Q: What is the target, and how does the starting design sit on it?

The target, a putative restriction endonuclease domain-containing protein from Nostocales: MNPPLGKHESRTGFLTIELAIECRRLNLPYFIPKQALVKPQTRQSAYCLDVLLINPTNLVNEALWEKTATVTQGDSVPLIIEVVSSNWRVDDYRKYIDTLRSKDTQIL

The starting design, an 81-residue minibinder: MRIVLPAGPDETREEFARRVLRDPDVEHVEIYEPDDGEFRNLFAYRDDRDGELVPVRVTALPTLAPVVRRILEQLAERERQ

The predicted pose of the binder on its target:
């Protein structure tokens, strides 16, 4: 069963457009791939994320880019946005915020 | 919606949380420090008009903080309408 994706896709699509507008306005050399993977060097898995900026000047250093559209270095990916699904537990975050506010005492 | 800028490259989790706590309008903080240390997406925001959060996780170069702020403000405005 597929999860409901319409709101996620609307948010992802809107952010993609706004990000592209900002990159053009600021004359940034980055591009937004349709499908690319990020593989942290300390992990076995590659991750498909919702929106990426790719720095094309660093792709010469990305051995996996040509065949699998995968980047492994922070210099290749100046921005990552992940639209968090609605299954996040909002009350878990509220609990942490209330703890942080109560006496400026850190209980993390 | 009020948006708190992502953590700086030298800002610890504790320093970020204390900076966020100074803003009385912040009711949600997402703190993420990945094990490999290469990505940060510490972010906090509030949507106090209808109670719905716009949950995003952002990892960005600090020089892109104004870009991040602007596009999230546009998203929040769209969500209100």
């Amino acid at each position: 069963m597929n999860p409901p994706l319409g709101k996620h896709e609307s948010r992802t699509g809107f952010l993609t457009i706004e990000l592209a507008i900002e990159c053009r306005r600021l004359n940034l050399p980055y591009f937004i791939p349709k499908q690319a993977l990020v593989k942290p060097q300390t992990r076995q898995s590659a991750y498909c994320l919702d929106v990426l900026l790719i720095n094309p000047t660093n792709l010469v250093n990305e051995a996996l880019w040509e065949k699998t559209a995968t980047v492994t270095q922070g210099d290749s990916v100046p921005l990552i946005i992940e639209v968090v699904s609605s299954n996040w537990r909002v009350d878990d975050y509220r609990k942490y915020i209330d703890t942080l506010r109560s006496k400026d005492t850190q209980i993390l | 919606m009020r948006i708190v800028l992502p953590a700086g490259p030298d800002e610890t989790r504790e320093e970020f949380a204390r900076r966020v706590l100074r803003d009385p309008d912040v009711e949600h903080v997402e703190i993420y420090e990945p094990d490999d240390g290469e990505f940060r997406n510490l972010f906090a925001y509030r949507d106090d008009r209808d109670g719905e959060l716009v949950p995003v996780r952002v990892t960005a170069l600090p020089t892109l903080a104004p870009v991040v702020r602007r596009i999230l403000e546009q998203l929040a405005e769209r969500e209100r309408q």

A: The binder's second strand pairs with the target's Ile80 to Val84 through backbone hydrogen bonds. Its second helix lies against target helix residues from Arg11 to Glu22, mixing nonpolar packing with salt bridges. All structures and outcomes here come from computation, with nothing measured in an assay.

Q: The first step is p.Asp36Glu/p.Leu61Gly/p.Leu72Phe. Asp36 has no steady contact, loop residue Leu61 packs and hydrogen-bonds with target Pro78, and Leu72 grazes target Leu15. Beneficial, detrimental or neutral?

A: Predicted detrimental, with no reliable pose. Glycine removes a packing side chain and may loosen the end of the paired strand, but any of the three could be responsible.

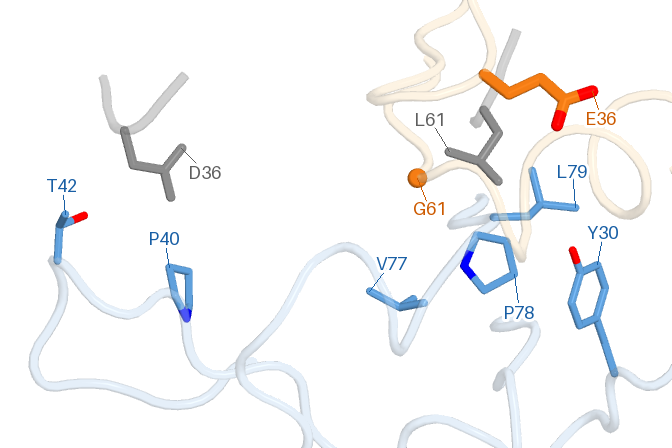
Binder p.Leu61Gly and p.Asp36Glu on the earlier pose near target Pro40, Pro78 and Leu79, with old side chains gray, new ones orange and target residues blue. Dashes in these pictures mark polar contacts in a single prediction; a bond that most other predictions lack is treated as absent in the text.

Q: In the second helix, Val67 touches target Glu22, Gln74 target Phe14 and Glu18, and Arg78 target Phe14. Any binding benefit from p.Val67Lys/p.Gln74Ile/p.Arg78Lys?

A: None. It is a predicted liability, and the binder cannot be placed confidently. Lysine near a glutamate sounds attractive, but changing three contacts together may disturb the helix's fit.

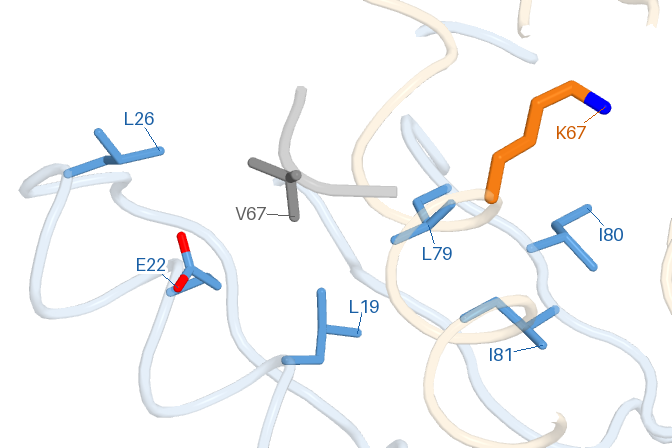
Binder p.Val67Lys on the earlier pose, near target Leu19, Glu22 and Leu26.

Q: Suppose someone swaps in p.Arg57Glu/p.Leu61Ile/p.Leu75Asn. Strand residue Arg57 has a backbone bond and salt bridge to target Glu82 and touches target Val84. Leu61 holds target Pro78, and Leu75 meets target Arg11, Phe14 and Leu15. An upgrade?

A: No, a large predicted downgrade, without a trustworthy pose. Glu57 would face a like charge and Asn75 would put a polar group in a largely nonpolar patch. Both are plausible causes, though neither is isolated.

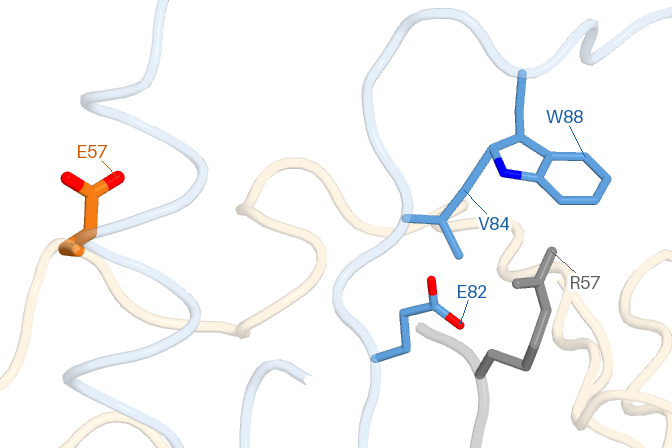
Binder p.Arg57Glu on the earlier pose, near target Glu82, Val84 and Trp88.

Q: Gln74 rests against target Phe14 and Glu18. Would ordering p.Gln74Arg give me a better binder?

A: Yes, a better predicted binder. Arginine keeps both contacts and adds salt bridges to target Glu18 and Glu22. The pose shifts, bringing binder Val56 against target Val83. A long side chain with a positive tip probably suits this spot, where an aromatic ring adjoins two acids. This becomes the best design so far.

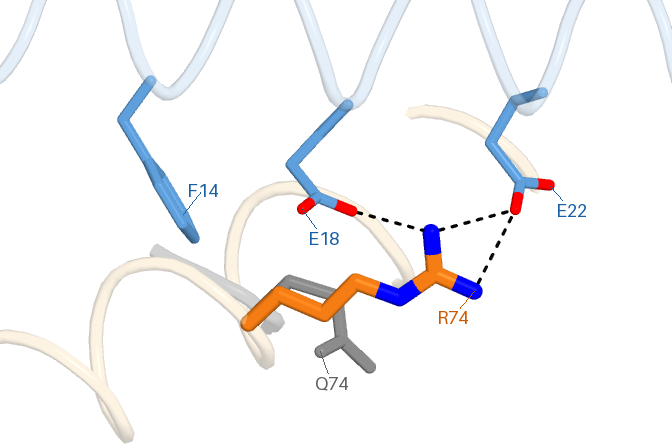
Binder p.Gln74Arg beside target Phe14, Glu18 and Glu22.

Q: Next is p.Tyr32Glu/p.Val68Leu/p.Arg70Tyr. Loop residue Tyr32 has no steady partner, Val68 brushes target Leu79, and Arg70 lies against target Glu22. Improvement or regression?

A: A large predicted regression, with no dependable pose. Tyr70 removes a positive charge near the target's acids, and Leu68 might crowd the interface, but their effects cannot be separated from that of Glu32.

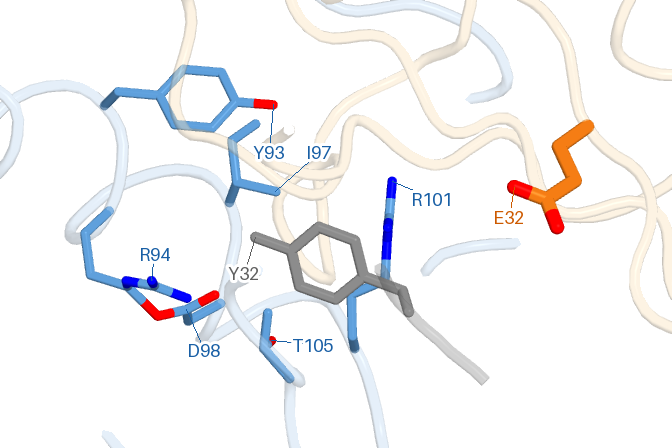
Binder p.Tyr32Glu on the earlier pose, near target Tyr93, Arg94 and Ile97.

Q: Does p.Arg57Lys/p.Leu64Ala/p.Ile71Tyr compromise recognition? Arg57 bonds through its backbone to target Glu82. On the helix, Leu64 contacts target Tyr30, Pro78 and Leu79, and Ile71 contacts target Glu18 and Leu19.

A: Yes, predicted recognition suffers badly, and no convincing pose emerges. Alanine may leave a hollow at one packing site while tyrosine overfills another.

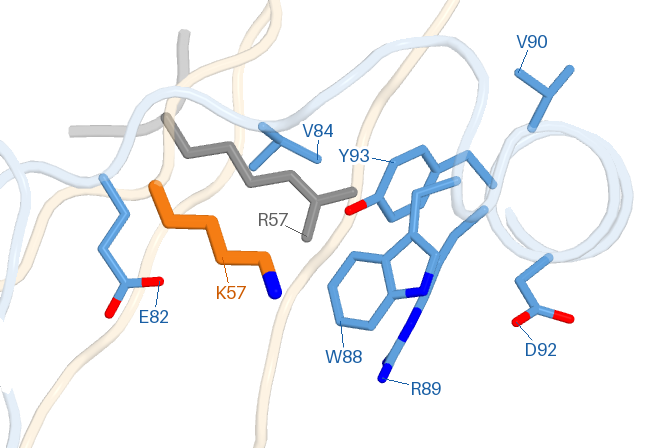
Binder p.Arg57Lys near target Glu82, Val84 and Trp88.

Q: Arg46, in the first strand, leans on target Trp88. Which label fits p.Arg46Tyr: beneficial, detrimental or neutral?

A: Neutral, in the prediction. Tyrosine finds no steady partner, and the shifted pose separates binder Val56 from target Val83. Neither lost contact seems essential. The substitution is not carried into the next step.

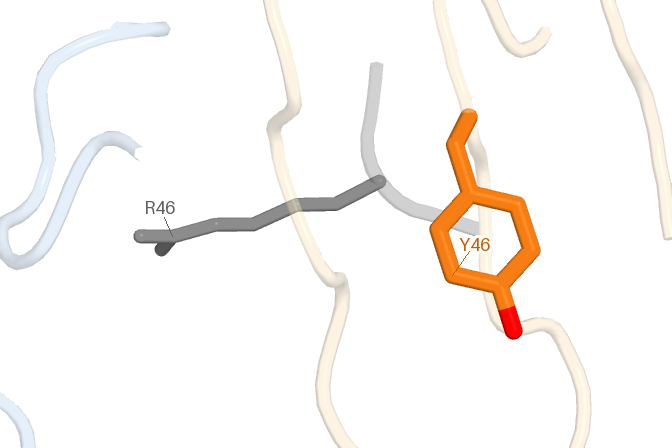
Binder p.Arg46Tyr, with the old binder overlaid on the new pose and no target residue close enough to draw.

Q: Loop residue Asp36 makes no lasting target contact. Any binding benefit from p.Asp36His?

A: No predicted benefit, no harm. Histidine also lacks a partner, which probably explains the tolerance. As the pose shifts, binder Leu75 gains contact with target Arg11 and binder Val56 leaves target Val83. Asp36 stays.

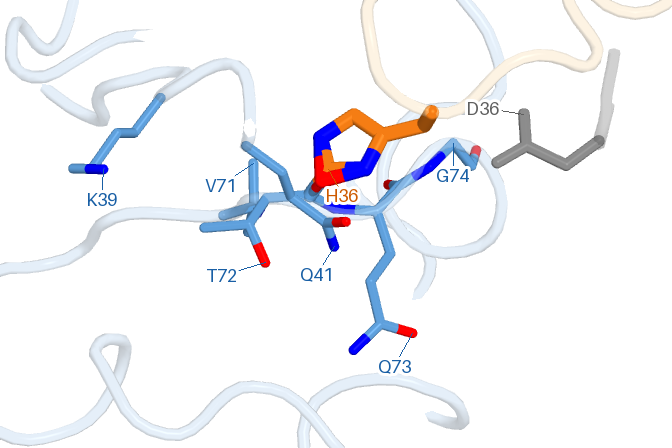
Binder p.Asp36His near target Lys39, Gln41 and Gln73, with the old binder overlaid on the new pose.

Q: Suppose someone swaps in p.Arg74Phe, where arginine packs against target Phe14 and Glu18 and pairs with target Glu18 and Glu22. Is that an upgrade?

A: No, a large predicted downgrade, leaving the pose uncertain. Phenylalanine might pack with the target's ring but cannot form either salt bridge. With glutamine workable and arginine better, the site appears to prefer a flexible side chain with a polar, ideally positive, end.

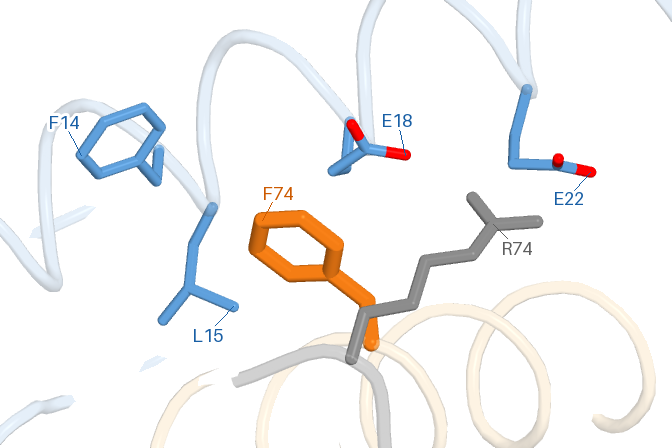
Binder p.Arg74Phe near target Phe14, Leu15, Glu18 and Glu22.

Q: Would ordering p.Asn41Arg/p.Ile71Phe/p.Glu79Ile give me a better binder? Asn41, in the first strand, has no steady partner, Ile71 touches target Glu18 and Leu19, and Glu79 forms a salt bridge with target Arg11.

A: No, a worse predicted binder. Phe71 keeps its neighbours and reaches target Ile81, while Arg41 and Ile79 make no steady contact. The shifted pose adds salt bridges from binder Asp47 and Asp50 to target Arg11 and Lys7, respectively, but loses packing at binder Phe39, Val56 and Val67. Those losses and the missing Glu79 bridge may outweigh the gains.

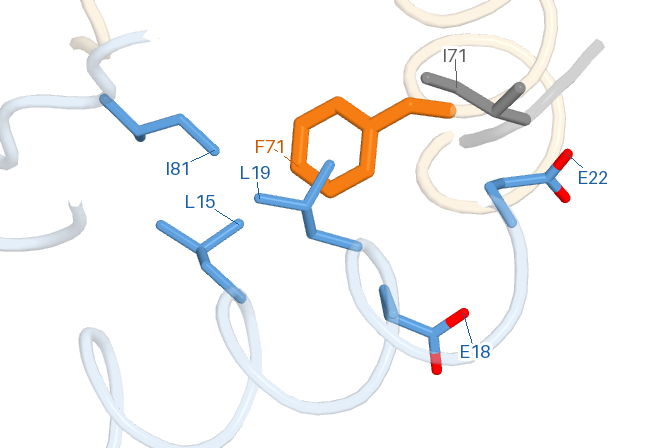
Binder p.Ile71Phe near target Leu15, Leu19 and Ile81, with the old binder overlaid on the new pose.

Q: Strand residue Thr59 has a backbone hydrogen bond to target Ile80. Is p.Thr59Val an improvement or a regression?

A: Neither; it is predicted to perform on par. Valine keeps the bond, which needs no side-chain hydroxyl. The pose shifts, with binder Phe39 leaving target Val77 and binder Ala60 and Leu64 leaving target Leu79, at little apparent cost. Thr59 stays.

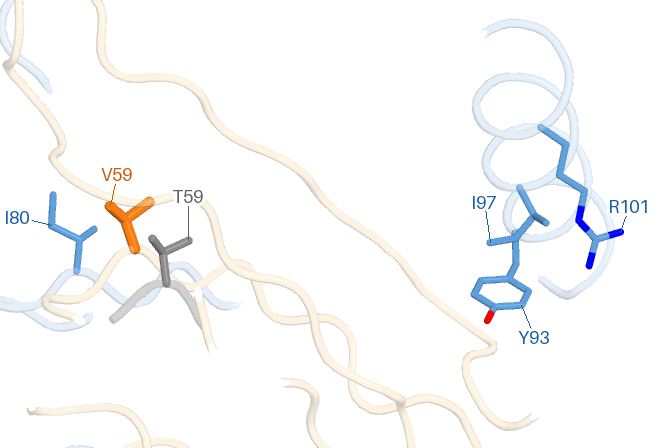
Binder p.Thr59Val near target Ile80, Tyr93 and Ile97.

Q: Does p.Val58Lys/p.Leu64Met/p.Glu79Lys compromise recognition? Strand residue Val58 sits against target Ile81, Leu64 against target Tyr30, Pro78 and Leu79, and Glu79 pairs with target Arg11.

A: Yes, severely in the prediction, which settles on no reliable pose. Lys58 would bring charge to a nonpolar contact, and Lys79 would turn attraction into repulsion. Either could matter, and methionine's share is unknown.

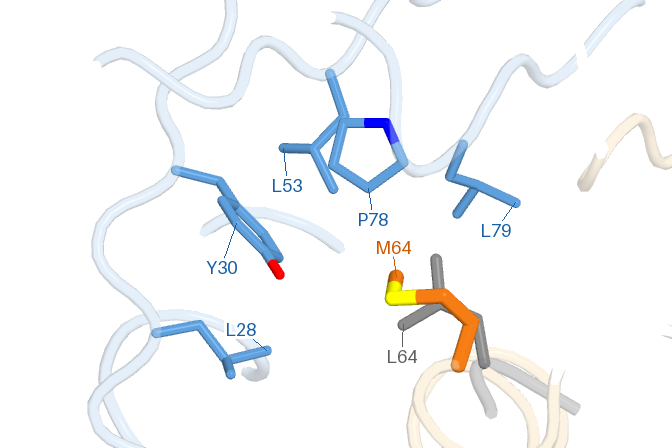
Binder p.Leu64Met near target Tyr30, Pro78 and Leu79.

Q: Now p.Val54Ile/p.Ala60Leu/p.Arg70Lys. In the second strand, Val54 has no steady partner and Ala60 touches target Leu79. Arg70 rests on target Glu22. Beneficial, detrimental or neutral?

A: Predicted detrimental. Ile54 reaches target Arg11, while Leu60 only grazes target Pro78 and Leu79. Lys70 forms a salt bridge with target Glu22 but sits near the positive target Arg25. The shifted pose also puts binder Glu38 near target Asp75. Those like charges may contribute, though the contacts give no clear explanation.

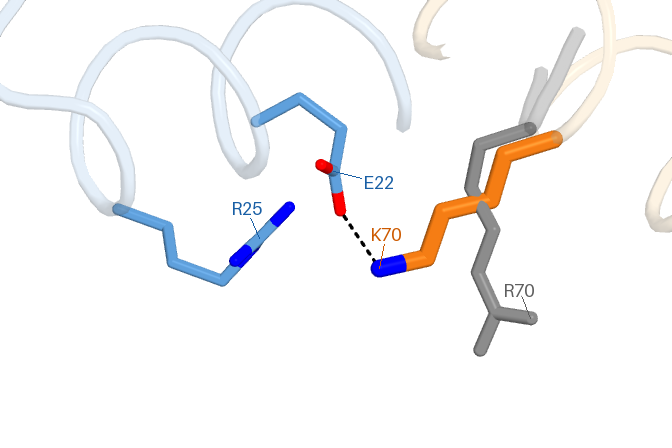
Binder p.Arg70Lys beside target Glu22 and Arg25.

Q: Any binding benefit from p.Arg46Tyr/p.Pro55Glu/p.Thr59Ser? Arg46 touches target Trp88, strand residue Pro55 packs and makes a backbone bond with target Val84, and Thr59 bonds to target Ile80.

A: Yes, a large predicted benefit. Glu55 and Ser59 keep the backbone bonds, though the packing from position 55 goes, and Tyr46 just brushes target Arg11. In the shifted pose, binder Asp48 forms salt bridges with target Lys7 and Arg11, and binder Asp50 with target Lys7, while some packing on target Val77 and Leu79 is lost.

Removing a positive charge and adding a negative one may help the binder's acidic stretch approach this basic patch, and replacing proline may relax the strand. Tyr46 alone was neutral, and neither other substitution is isolated, so the credit belongs to the set. All three carry forward in the best design so far.

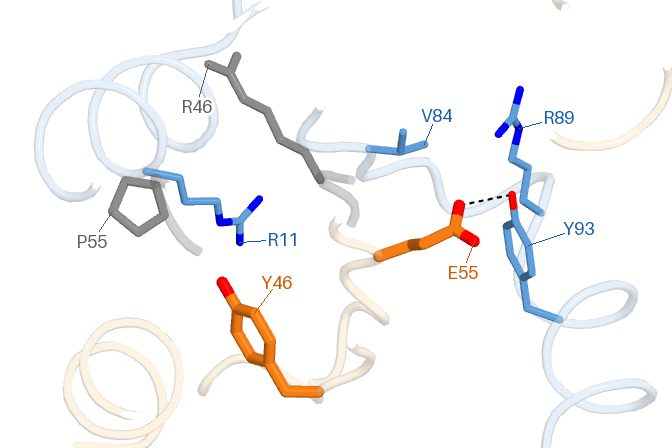
Binder p.Pro55Glu and p.Arg46Tyr near target Arg11, Val84 and Arg89, with the old binder overlaid on the new pose.

Q: Suppose someone swaps in p.Asp35Lys, at a loop position with no steady target contact. An upgrade?

A: No, a predicted downgrade. Lysine finds no partner either, and the shifted pose even adds packing on target Leu79 and Glu18. The contacts do not explain this result.

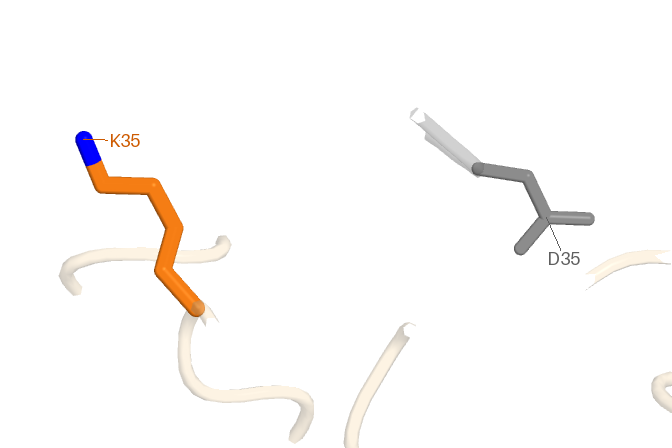
Binder p.Asp35Lys, with the old binder overlaid on the new pose and no target residue close enough to draw.

Q: Would ordering p.Val26Pro/p.Leu53Phe/p.Ile71Val give me a better binder? Loop residue Val26 has no steady partner, strand residue Leu53 skims target Val84 to Ser86, and Ile71 packs against target Leu15, Glu18 and Leu19.

A: No, a worse predicted binder. Yet Phe53 gains a backbone bond to target Ser86 and packs against target Trp88, Tyr93 and Tyr96, and binder Glu52 gains contacts too. Val71 keeps its partners, and Pro26 has none. Proline may strain the loop or valine may fill its site less well; added contacts alone do not ensure a better prediction.

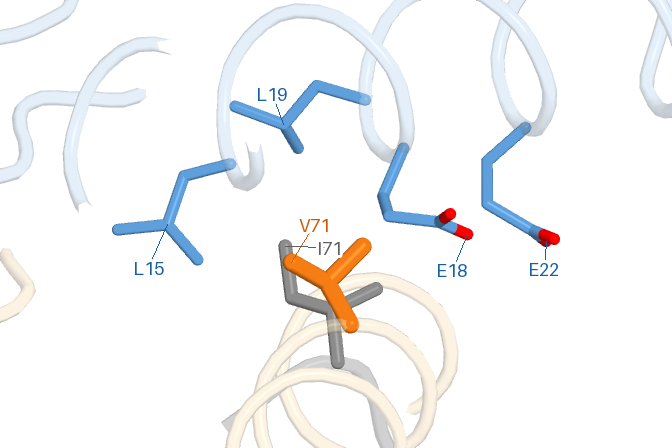
Binder p.Ile71Val near target Leu15, Glu18, Leu19 and Glu22.

Q: Asn41 makes no steady target contact. Is p.Asn41Phe an improvement or a regression?

A: A predicted regression. Phenylalanine has no steady partner either, but the pose shifts. Binder Tyr45 gains a hydrogen bond to target Arg11, and binder Tyr46 and Gly51 meet target Trp88, while binder Asp48 loses both salt bridges. That indirect loss is a plausible cause.

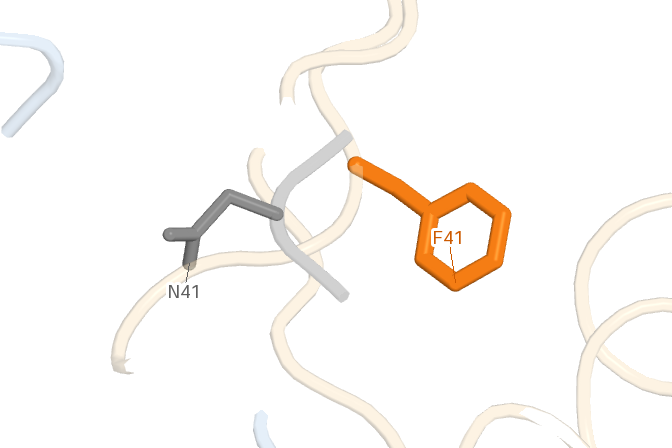
Binder p.Asn41Phe, with no target residue close enough to draw.

Q: Which design comes out best overall?

A: The one carrying p.Arg46Tyr/p.Pro55Glu/p.Thr59Ser/p.Gln74Arg. It is predicted to bind far better than the start, with a confidently modelled interface.

Its sequence: MRIVLPAGPDETREEFARRVLRDPDVEHVEIYEPDDGEFRNLFAYYDDRDGELVEVRVSALPTLAPVVRRILERLAERERQ

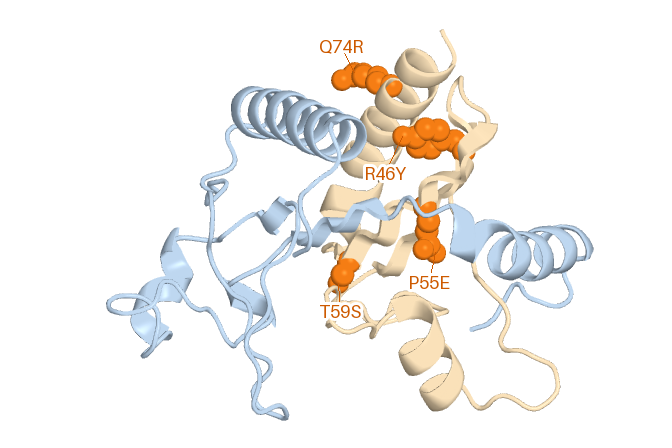
The whole final complex, with the target pale blue, the binder pale orange and side chains that differ from the start as orange spheres.

Q: What does this target want from a binder?

A: The predictions favor a strand whose backbone, at binder positions 55, 57, 59 and 61, pairs with target Val84, Glu82, Ile80 and Pro78. Position 59 tolerates several small side chains. Around that strand, they favor keeping aliphatic residues: binder Val58 on target Ile81, Leu61 and Leu64 around target Pro78, and Ile71 and Leu75 against target Leu15 and its neighbours.

They also favor matched charges. Arginine at binder position 74, reaching target Glu18 and Glu22, has the clearest single-substitution support, with binder Arg70 alongside it. Binder Asp48, Asp50, Glu52 and Glu79 supply acids for target Lys7 and Arg11.

The predictions argue against phenylalanine at binder positions 74 and 41, and lysine at 35. Less certainly, since these changes come in groups, they disfavor reversing interface charges, putting polar groups into the nonpolar contacts, and resizing the side chains at 61, 64 and 71.